The target was a VOC domain-containing protein from Actinomycetes.

Target sequence: MTAPRLHHVVFAVSAERHKKVAQMFTDLGFHLQSAELAELGVTVSLDWDRGIELISPTPGATADVAASVQAFLDSKGDGIYTVVLQVPGAADAEAVAERYGAAIRFRQKLEGGGTHLEEIDLSVLDLPLTLLDTNIP

Starting minibinder sequence: KKEAQRAIKSVISILEEVIKIAEESPERNSPEVKLLKKQAEDLRGFAKTLLKKLENGEIEVDFAFRIWLYVFARALKLRRIAYEIKERNAQ

Predicted structure:
């Protein structure tokens, strides 16, 4: 990857509104695939070819992902949870974000089979961003 | 943890189906089908690494879930491509 691009947008939506929001995107022509991950306490609906993800916490879920999404909903209501930007190099991109005062929430990285993925969730200039460095096409 | 392991194994199964379709296709020697097979093989290797690290406790379930979404979304796209190739050769 030699140039950055928008990968997708993640909307956090309440569990009550998840189906209605998914239906609205379907009516607009999106093709959402849904998964309920009960142990992790979230429902996701995604069409990453078209750049959309919806995530909702299951009530009472205790996993870190579910707790983070619930905290967002409690504070801001339904809205844009993060914007995922694919970047050619996670370390360089993180350094740029740090020059602008980024607050890093977490990092994760995995390499295997000639494939790599590094993800850095952050807030910078009041924007919720995820920096993604991967060779998954 | 059990759900995450099952989810990763399910994605590996999807990728193995893609590889089988690519290998058995009348178009298997075309650049398009060779690329499909290579992408599925690479992603399967990545998914197997993910599963191993989760099983060994080297990564937490929440971290595995975040990576799994990328693998799952890509695997679904590869399967759609594989089905299109299979369908056009079934006519």
């Amino acid at each position: 990857m030699t140039a950055p691009r928008l990968h997708h947008v993640v909307f956090a939506v309440s569990a009550e509104r998840h189906k209605k929001v998914a239906q609205m995107f379907t009516d607009l022509g999106f093709h959402l695939q849904s998964a309920e991950l009960a142990e992790l306490g979230v429902t996701v609906s995604l069409d990453w070819d078209r750049g959309i993800e919806l995530i909702s916490p299951t009530p009472g879920a205790t996993a870190d992902v579910a707790a983070s999404v619930q905290a967002f909903l409690d504070s801001k209501g339904d809205g844009i949870y993060t914007v995922v930007l694919q970047v050619p190099g996670a370390a360089d991109a993180e350094a740029v974000a740090e020059r602008y005062g980024a607050a890093i929430r977490f990092r994760q990285k995995l390499e295997g089979g000639g494939t790599h993925l590094e993800e850095i969730d952050l807030s910078v200039l009041d924007l919720p961003l995820t920096l993604l460095d991967t060779n998954i096409p | 943890k059990k759900e995450a392991q099952r989810a990763i194994k399910s994605v590996i199964s999807i990728l193995e189906e893609v590889i089988k379709i690519a290998e058995e296709s009348p178009e298997r020697n075309s650049p398009e089908v060779k690329l499909l097979k290579k992408q599925a093989e690479d992603l399967r290797g990545f998914a197997k690494t993910l599963l191993k690290k989760l099983e060994n406790g080297e990564i937490e379930v929440d971290f595995a879930f975040r990576i799994w979404l990328y693998v799952f979304a890509r695997a679904l796209k590869l399967r759609r491509i594989a089905y299109e190739i299979k369908e056009r050769n079934a006519q």

All structures and outcomes below were computed, with each mutant judged by a score of its predicted interface and not by experiment.

The first mutant combined Y70M and K77M, and was predicted to destabilize the complex relative to the starting design. In the binder's third helix, Tyr70 had packed against target His7, Trp48, Leu117, Glu119 and Leu132 and hydrogen-bonded to Glu119, whereas Met70 reached only Trp48 and Leu117. Binder Lys77 had formed a salt bridge with target Asp49, which the uncharged Met77 only grazed. Either loss could have been responsible, and the starting design remained the current lead.

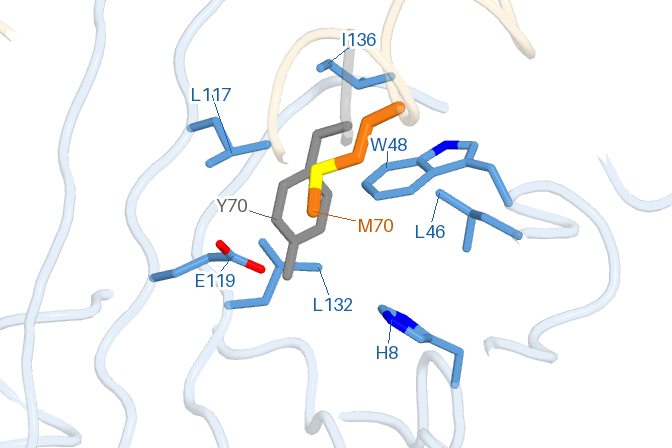
Y70M is shown with the old side chain in gray, the new one in orange and target residues, including Trp48, Leu117 and Glu119, in blue. The close-ups each come from a single predicted structure, whose polar contacts are dashed; some don't hold up in repeat predictions, and the text doesn't count them.

The predicted effect of I67H with R74M, also in helix 3, was negative. Binder Ile67 had rested on target Leu110, and His67 additionally reached Gln108 and Leu117. Binder Met74 kept the arginine's packing against target Ile136 and Pro137. A polar imidazole may have been a poor match for the neighboring leucines, although neither substitution was tested alone and binder Glu3 also lost its hydrogen bonds to the target backbone.

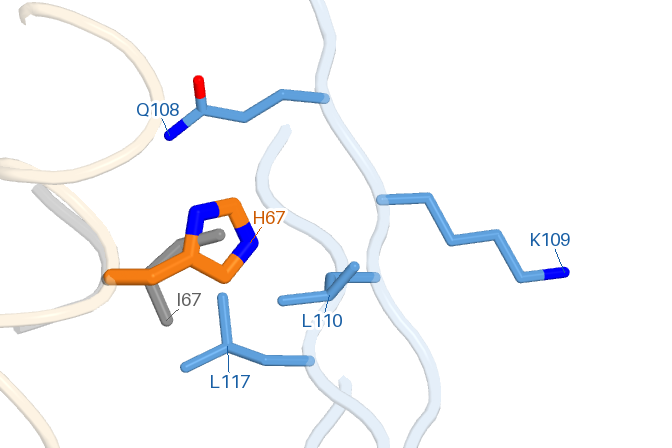
I67H is shown beside target Gln108, Lys109, Leu110 and Leu117.

A mutant carrying L43Y and D62I was inferior to the current lead by the score. In helix 2, binder Leu43 had packed against target Ile136, but the bulkier Tyr43 only brushed that area, and binder Phe46 lost Ile136 as well. In helix 3, Ile62 kept contact with target Val65 and removed a negative charge from beside target Asp64. Looser packing along helix 2 may have outweighed any relief of that repulsion.

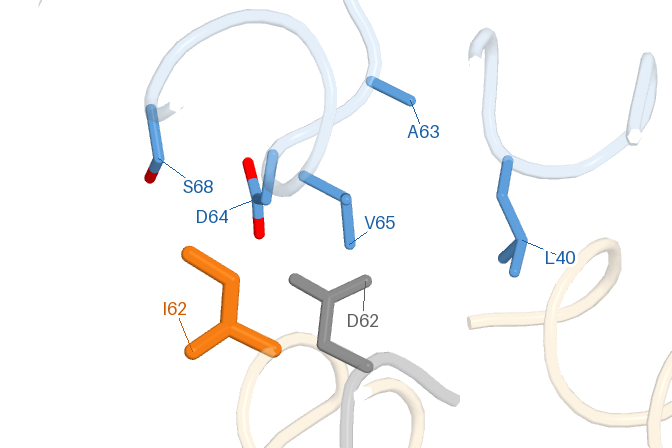
D62I appears with target residues including Leu40, Asp64 and Val65.

The single substitution K1S was predicted to stabilize the complex, and this mutant became the current lead. The binder's first residue hydrogen-bonded to target Glu39 through its backbone both before and after the change. Elsewhere, binder Phe63 gained contact with target Lys109, and binder Ile67 moved from target Leu110 to Leu117. These contacts offered no clear explanation for the gain.

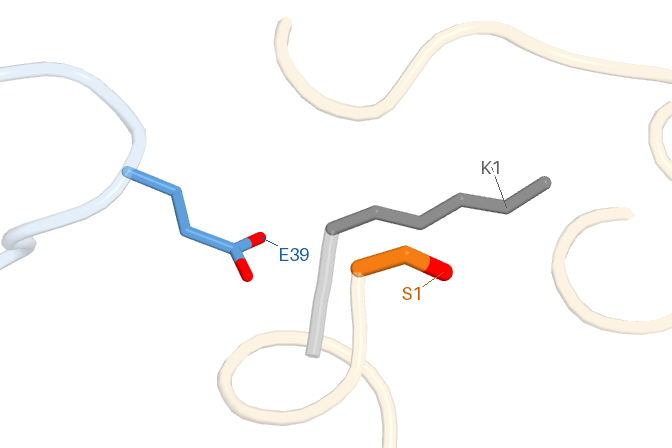
K1S is shown next to target Glu39.

Adding A7K and F63D had a positive predicted effect, and both were carried forward with K1S. In helix 1, binder Ala7 had made no lasting target contact, while the longer Lys7 reached target Leu37. In helix 3, Phe63 had lain against target Gln108 and Lys109; Asp63 instead met Phe106 and hydrogen-bonded to Gln108 through its own backbone. The benefit could have come from the lysine's aliphatic stem covering a leucine, from the reseating of position 63, or from both.

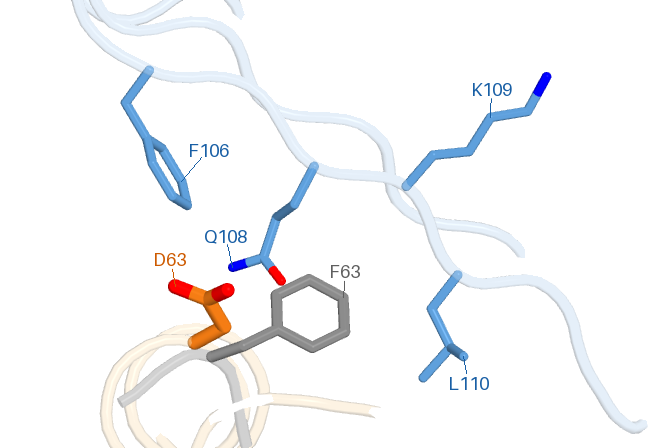
F63D is shown with target Phe106, Gln108, Lys109 and Leu110.

On its own, F46H was predicted to destabilize the complex severely. From helix 2, binder Phe46 had covered a broad target patch made of Leu110, Glu111, Gly112, Thr115, His116, Leu117 and Ile136. His46 touched only Thr115, Asn135 and Ile136, with hydrogen bonds to Thr115 and the Asn135 backbone. The smaller, more polar ring apparently could not make up in hydrogen bonding what it gave up in nonpolar packing.

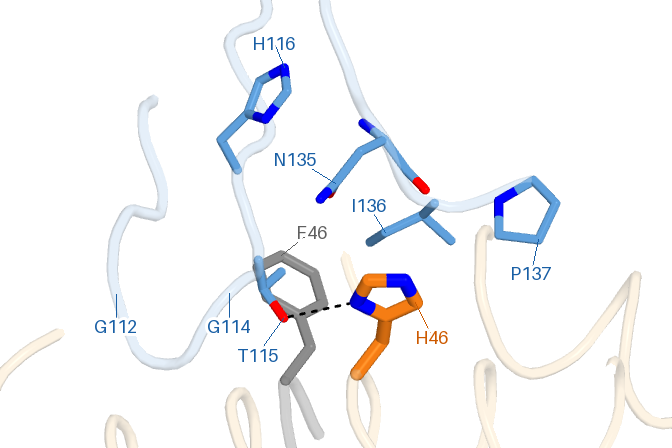
F46H appears among target residues including Thr115, Asn135 and Ile136.

Pairing F46L with R66E gave a strongly negative predicted effect. Binder Leu46 still met target Leu110, Glu111 and Thr115 and made a main-chain hydrogen bond with Gly112, but it fell short of His116, Leu117 and Ile136. In the current lead, Arg66 of helix 3 formed salt bridges with target Glu119 and Asp121, and Glu66 put a negative charge beside those same carboxylates. Reduced coverage and charge repulsion were both plausible causes, and their shares could not be separated.

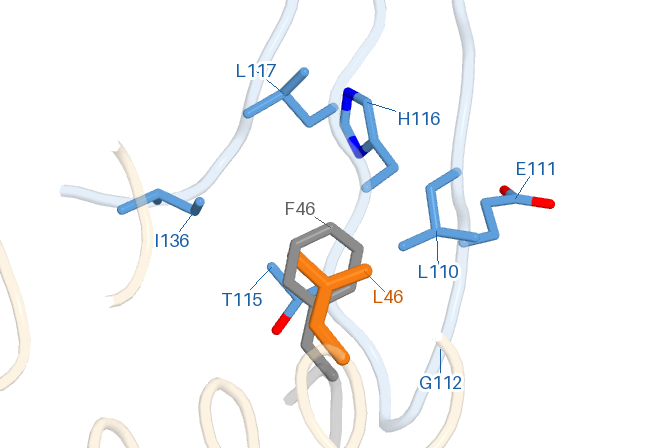
F46L is shown against target residues including Leu110, Thr115, Leu117 and Ile136.

With A4T and D63S, the score was essentially unchanged, and neither substitution was kept. In helix 1, binder Thr4 formed a hydrogen bond to target Glu39, which Ala4 had scarcely reached. Binder Ser63 lost the packing against target Phe106 but preserved the bond to Gln108, which came from the binder's backbone and so did not call for an aspartate. The changes were either minor or mutually offsetting.

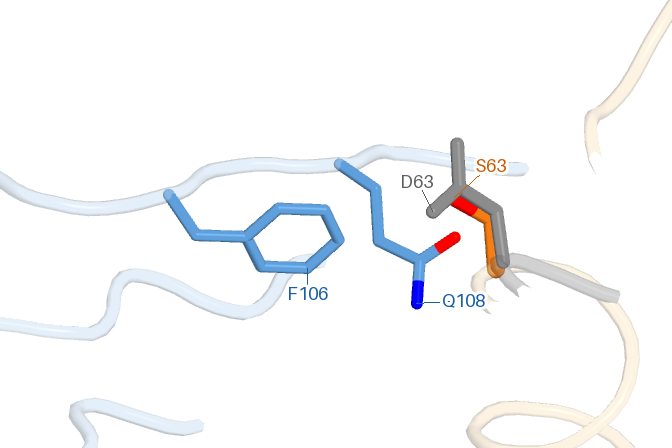
D63S is shown near target Phe106 and Gln108.

The substitutions G45E and L69K were together expected neither to help nor to hurt, leaving the current lead in place. Binder position 45 in helix 2 only skimmed the target loop around Gly113 with either residue. In helix 3, Lys69 retained the leucine's contact with target Trp48 and added a salt bridge to Glu53. The cost of stripping water from the charged groups may have cancelled the value of that pairing.

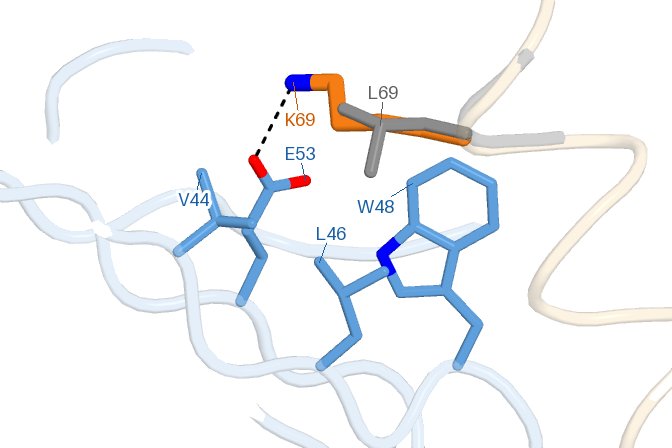
L69K appears with target Val44, Leu46, Trp48 and Glu53.

A mutant bearing N29D and Y83K scored about level with the current lead and was set aside. Binder position 29 lay in a loop and position 83 toward the end of helix 3. Neither had a persistent target contact before or after substitution, consistent with charge changes that fell outside the interface.

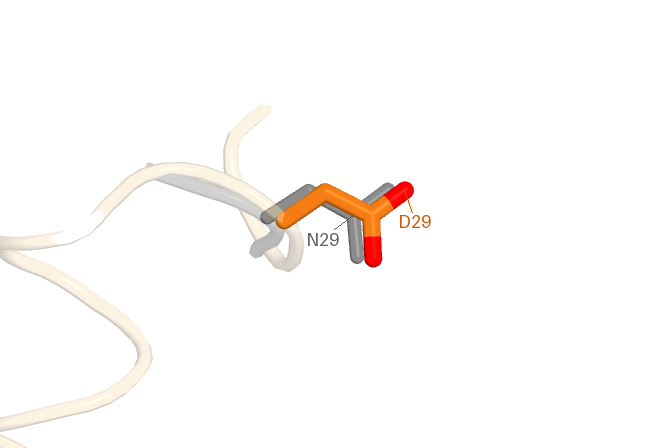
N29D is shown with no target residue near enough to be drawn.

The predicted effect of F46Y with F65L was neutral, and the pair was not adopted. Binder Tyr46 kept much of the phenylalanine's footprint, covering target Leu110, Glu111, Gly112, Thr115 and Ile136, and added a hydrogen bond to the Leu110 backbone. In helix 3, Leu65 held on to target Leu40 but lost the contact that Phe65 had made with Leu37. Set against the histidine and leucine mutants, this suggested that a large aromatic ring was what suited position 46.

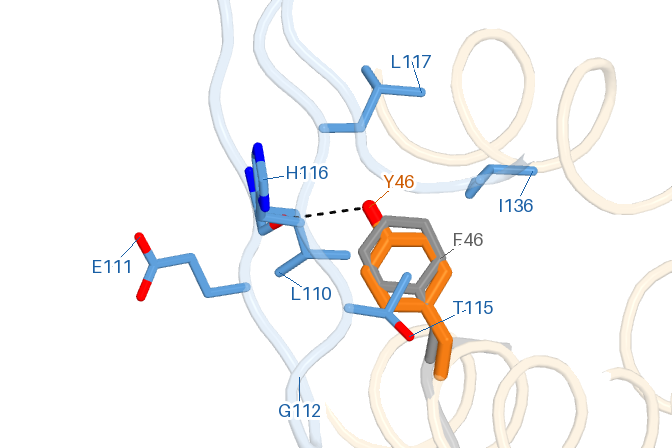
F46Y is shown with target residues including Leu110, Glu111, Gly112 and Thr115.

Together, T49L and W68I were expected to hurt binding. In helix 2, binder Thr49 had touched target Leu110 and Gly112, while Leu49 kept only Leu110, and the nearby binder Phe46 lost target Glu111 and Gly112. In helix 3, Trp68 had lain against target Ala35 and Leu37, but the smaller Ile68 found no stable partner. The penalty could have arisen from disturbed packing around Phe46, from removal of the indole, or from both.

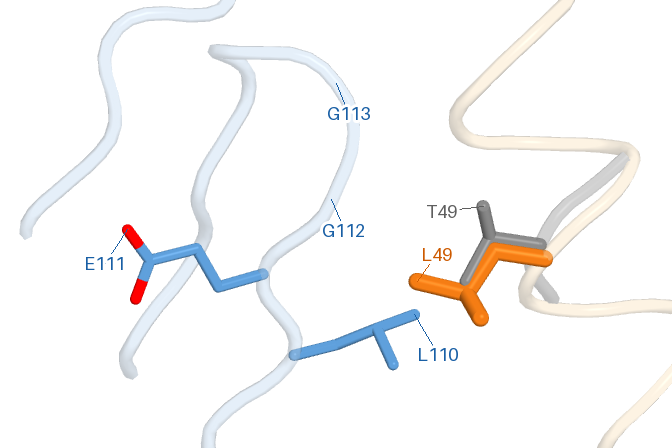
T49L appears beside target Leu110, Glu111, Gly112 and Gly113.

By the score, the mutant with F46E and T49Y was far inferior to the current lead. Binder Glu46 packed against and hydrogen-bonded to target Thr115 but left the rest of the phenylalanine's patch. Binder Tyr49 contacted target Gly112 and no longer Leu110. A carboxylate was probably ill suited to a surface lined by leucine and isoleucine, although the tyrosine may have added to the loss.

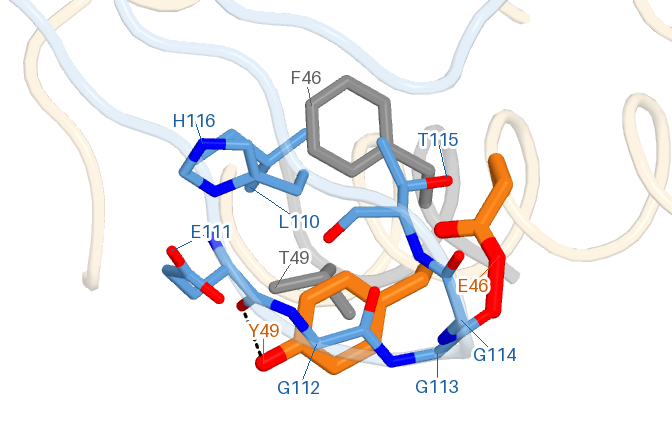
F46E and T49Y are shown along the target segment from Leu110 to His116.

Tested alone, W68F made no appreciable difference to predicted stability and was not retained. Binder Phe68 lacked the tryptophan's contacts with target Ala35 and Leu37, while the backbone of binder Ala4 gained a hydrogen bond to target Glu39. The indole contacts therefore seemed dispensable. This pointed toward T49L as the cost in the earlier mutant with W68I, without excluding a penalty specific to isoleucine.

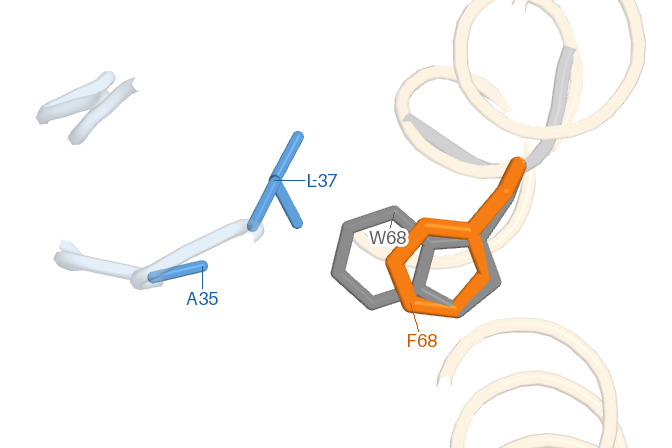
W68F is shown near target Ala35 and Leu37.

Combining L43M with F46D was predicted to destabilize the complex greatly. Binder Asp46 hydrogen-bonded to target Thr115 but retained none of the aromatic ring's packing. Binder Met43 only brushed target Ile136 and Pro137, whereas the leucine had sat against Ile136. The result fitted a need for a broad, largely nonpolar ring at position 46, though the methionine's share was unresolved.

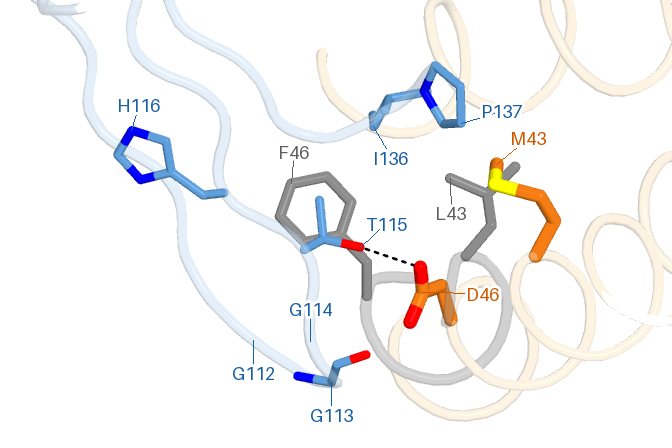
F46D and L43M appear with target residues including Thr115, Ile136 and Pro137.

A mutant with D62I and R74E was comparable to the current lead by the score and did not replace it. Binder Ile62 preserved packing against target Leu40 and Val65 while removing the like charge near Asp64. Binder Glu74 met target Ile136 and Pro137, as the arginine had. Unless the effects cancelled, neither charge mattered much, which made L43Y the likelier source of the loss when it accompanied D62I.

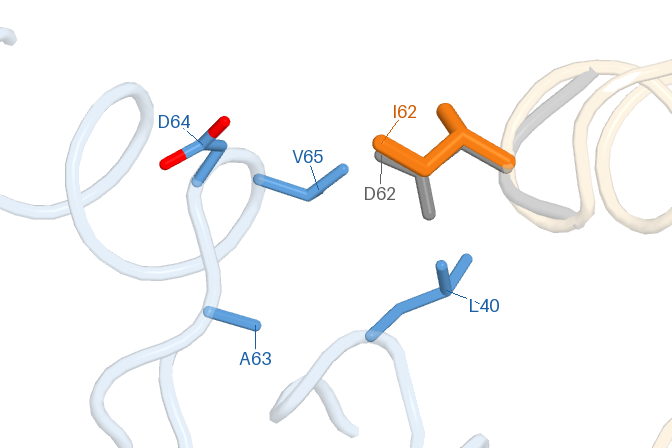
D62I is shown with target Leu40, Ala63, Asp64 and Val65.

The charge reversal D63K had a negligible predicted effect, so the binder kept Asp63. Lys63 maintained the contact with target Phe106 and the backbone-mediated bond to Gln108, and also packed against Gln108, while the adjacent binder Asp62 lost target Leu40 and Val65. The similar showing of mutants with aspartate, serine and lysine suggested that position 63 contributed mainly through its backbone.

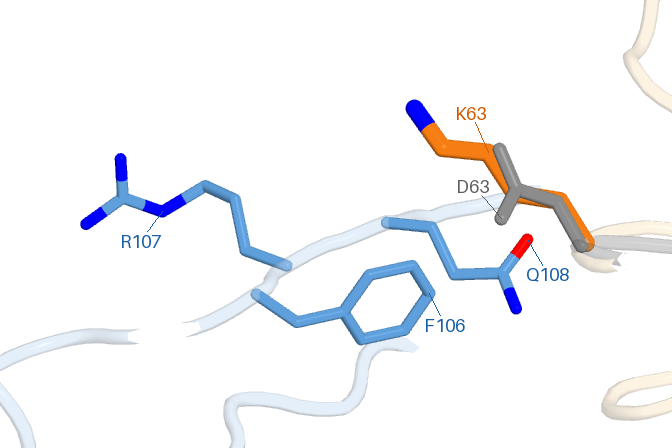
D63K appears beside target Phe106, Arg107 and Gln108.

Introducing A4L and R74G was expected to help binding, and this mutant became the current lead. Binder Ala4 had only grazed target Glu39, whereas Leu4 made a hydrophobic contact with Leu37. Binder Gly74 gave up most of the arginine's contact with target Ile136 and Pro137. Elsewhere, binder Asp42 and Val61 gained target Gly113 and Leu40, respectively, and binder Trp68 lost target Leu37. The new leucine pairing was a plausible source of the gain, but removing the long arginine could also have let the helices settle differently.

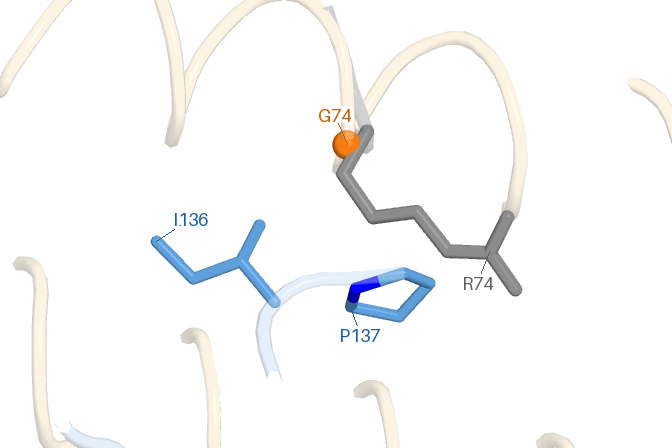
R74G is shown with target Ile136 and Pro137.

This last mutant was the best design overall. It carried K1S, A4L, A7K, F63D and R74G, was far superior to the starting design by the score, and had a confidently predicted interface.

Final minibinder sequence: SKELQRKIKSVISILEEVIKIAEESPERNSPEVKLLKKQAEDLRGFAKTLLKKLENGEIEVDDAFRIWLYVFAGALKLRRIAYEIKERNAQ

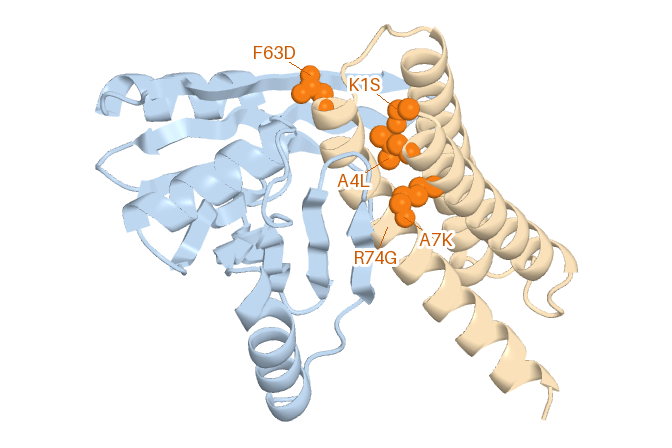
The final complex is shown with the target in pale blue, the binder in pale orange and the side chains that differ from the start as orange spheres.

Above all, the predictions favored a large aromatic side chain at binder position 46, spread over the target surface around Leu110, Gly112, Thr115 and Ile136. Phenylalanine served and tyrosine appeared acceptable, whereas every mutant with histidine, leucine, glutamate or aspartate there fared far worse. The flanking binder residues Leu43 and Thr49 seemed best left alone, although that evidence came from paired substitutions.

In helix 3, and again on paired evidence, the predictions favored the aliphatic Ile67 against target Leu110 and Leu117, the aromatic Tyr70 against target Trp48, Leu117 and Leu132, and the basic Arg66 opposite target Glu119 and Asp121. The best design also kept binder Lys77 and Arg80, with the latter forming a salt bridge to target Asp49. In helix 1, improved mutants placed side chains long enough to cover target Leu37 at positions 4 and 7, namely leucine and lysine.

Binder positions 62, 63, 68, 69 and 74 allowed some variation, and an added hydrogen bond or salt bridge did not reliably improve predicted binding. The changes that the predictions argued against were trading broad aromatic packing for small polar contacts, putting polar groups against the target's leucines at positions 46 and 67, and placing an acid opposite target Glu119 and Asp121.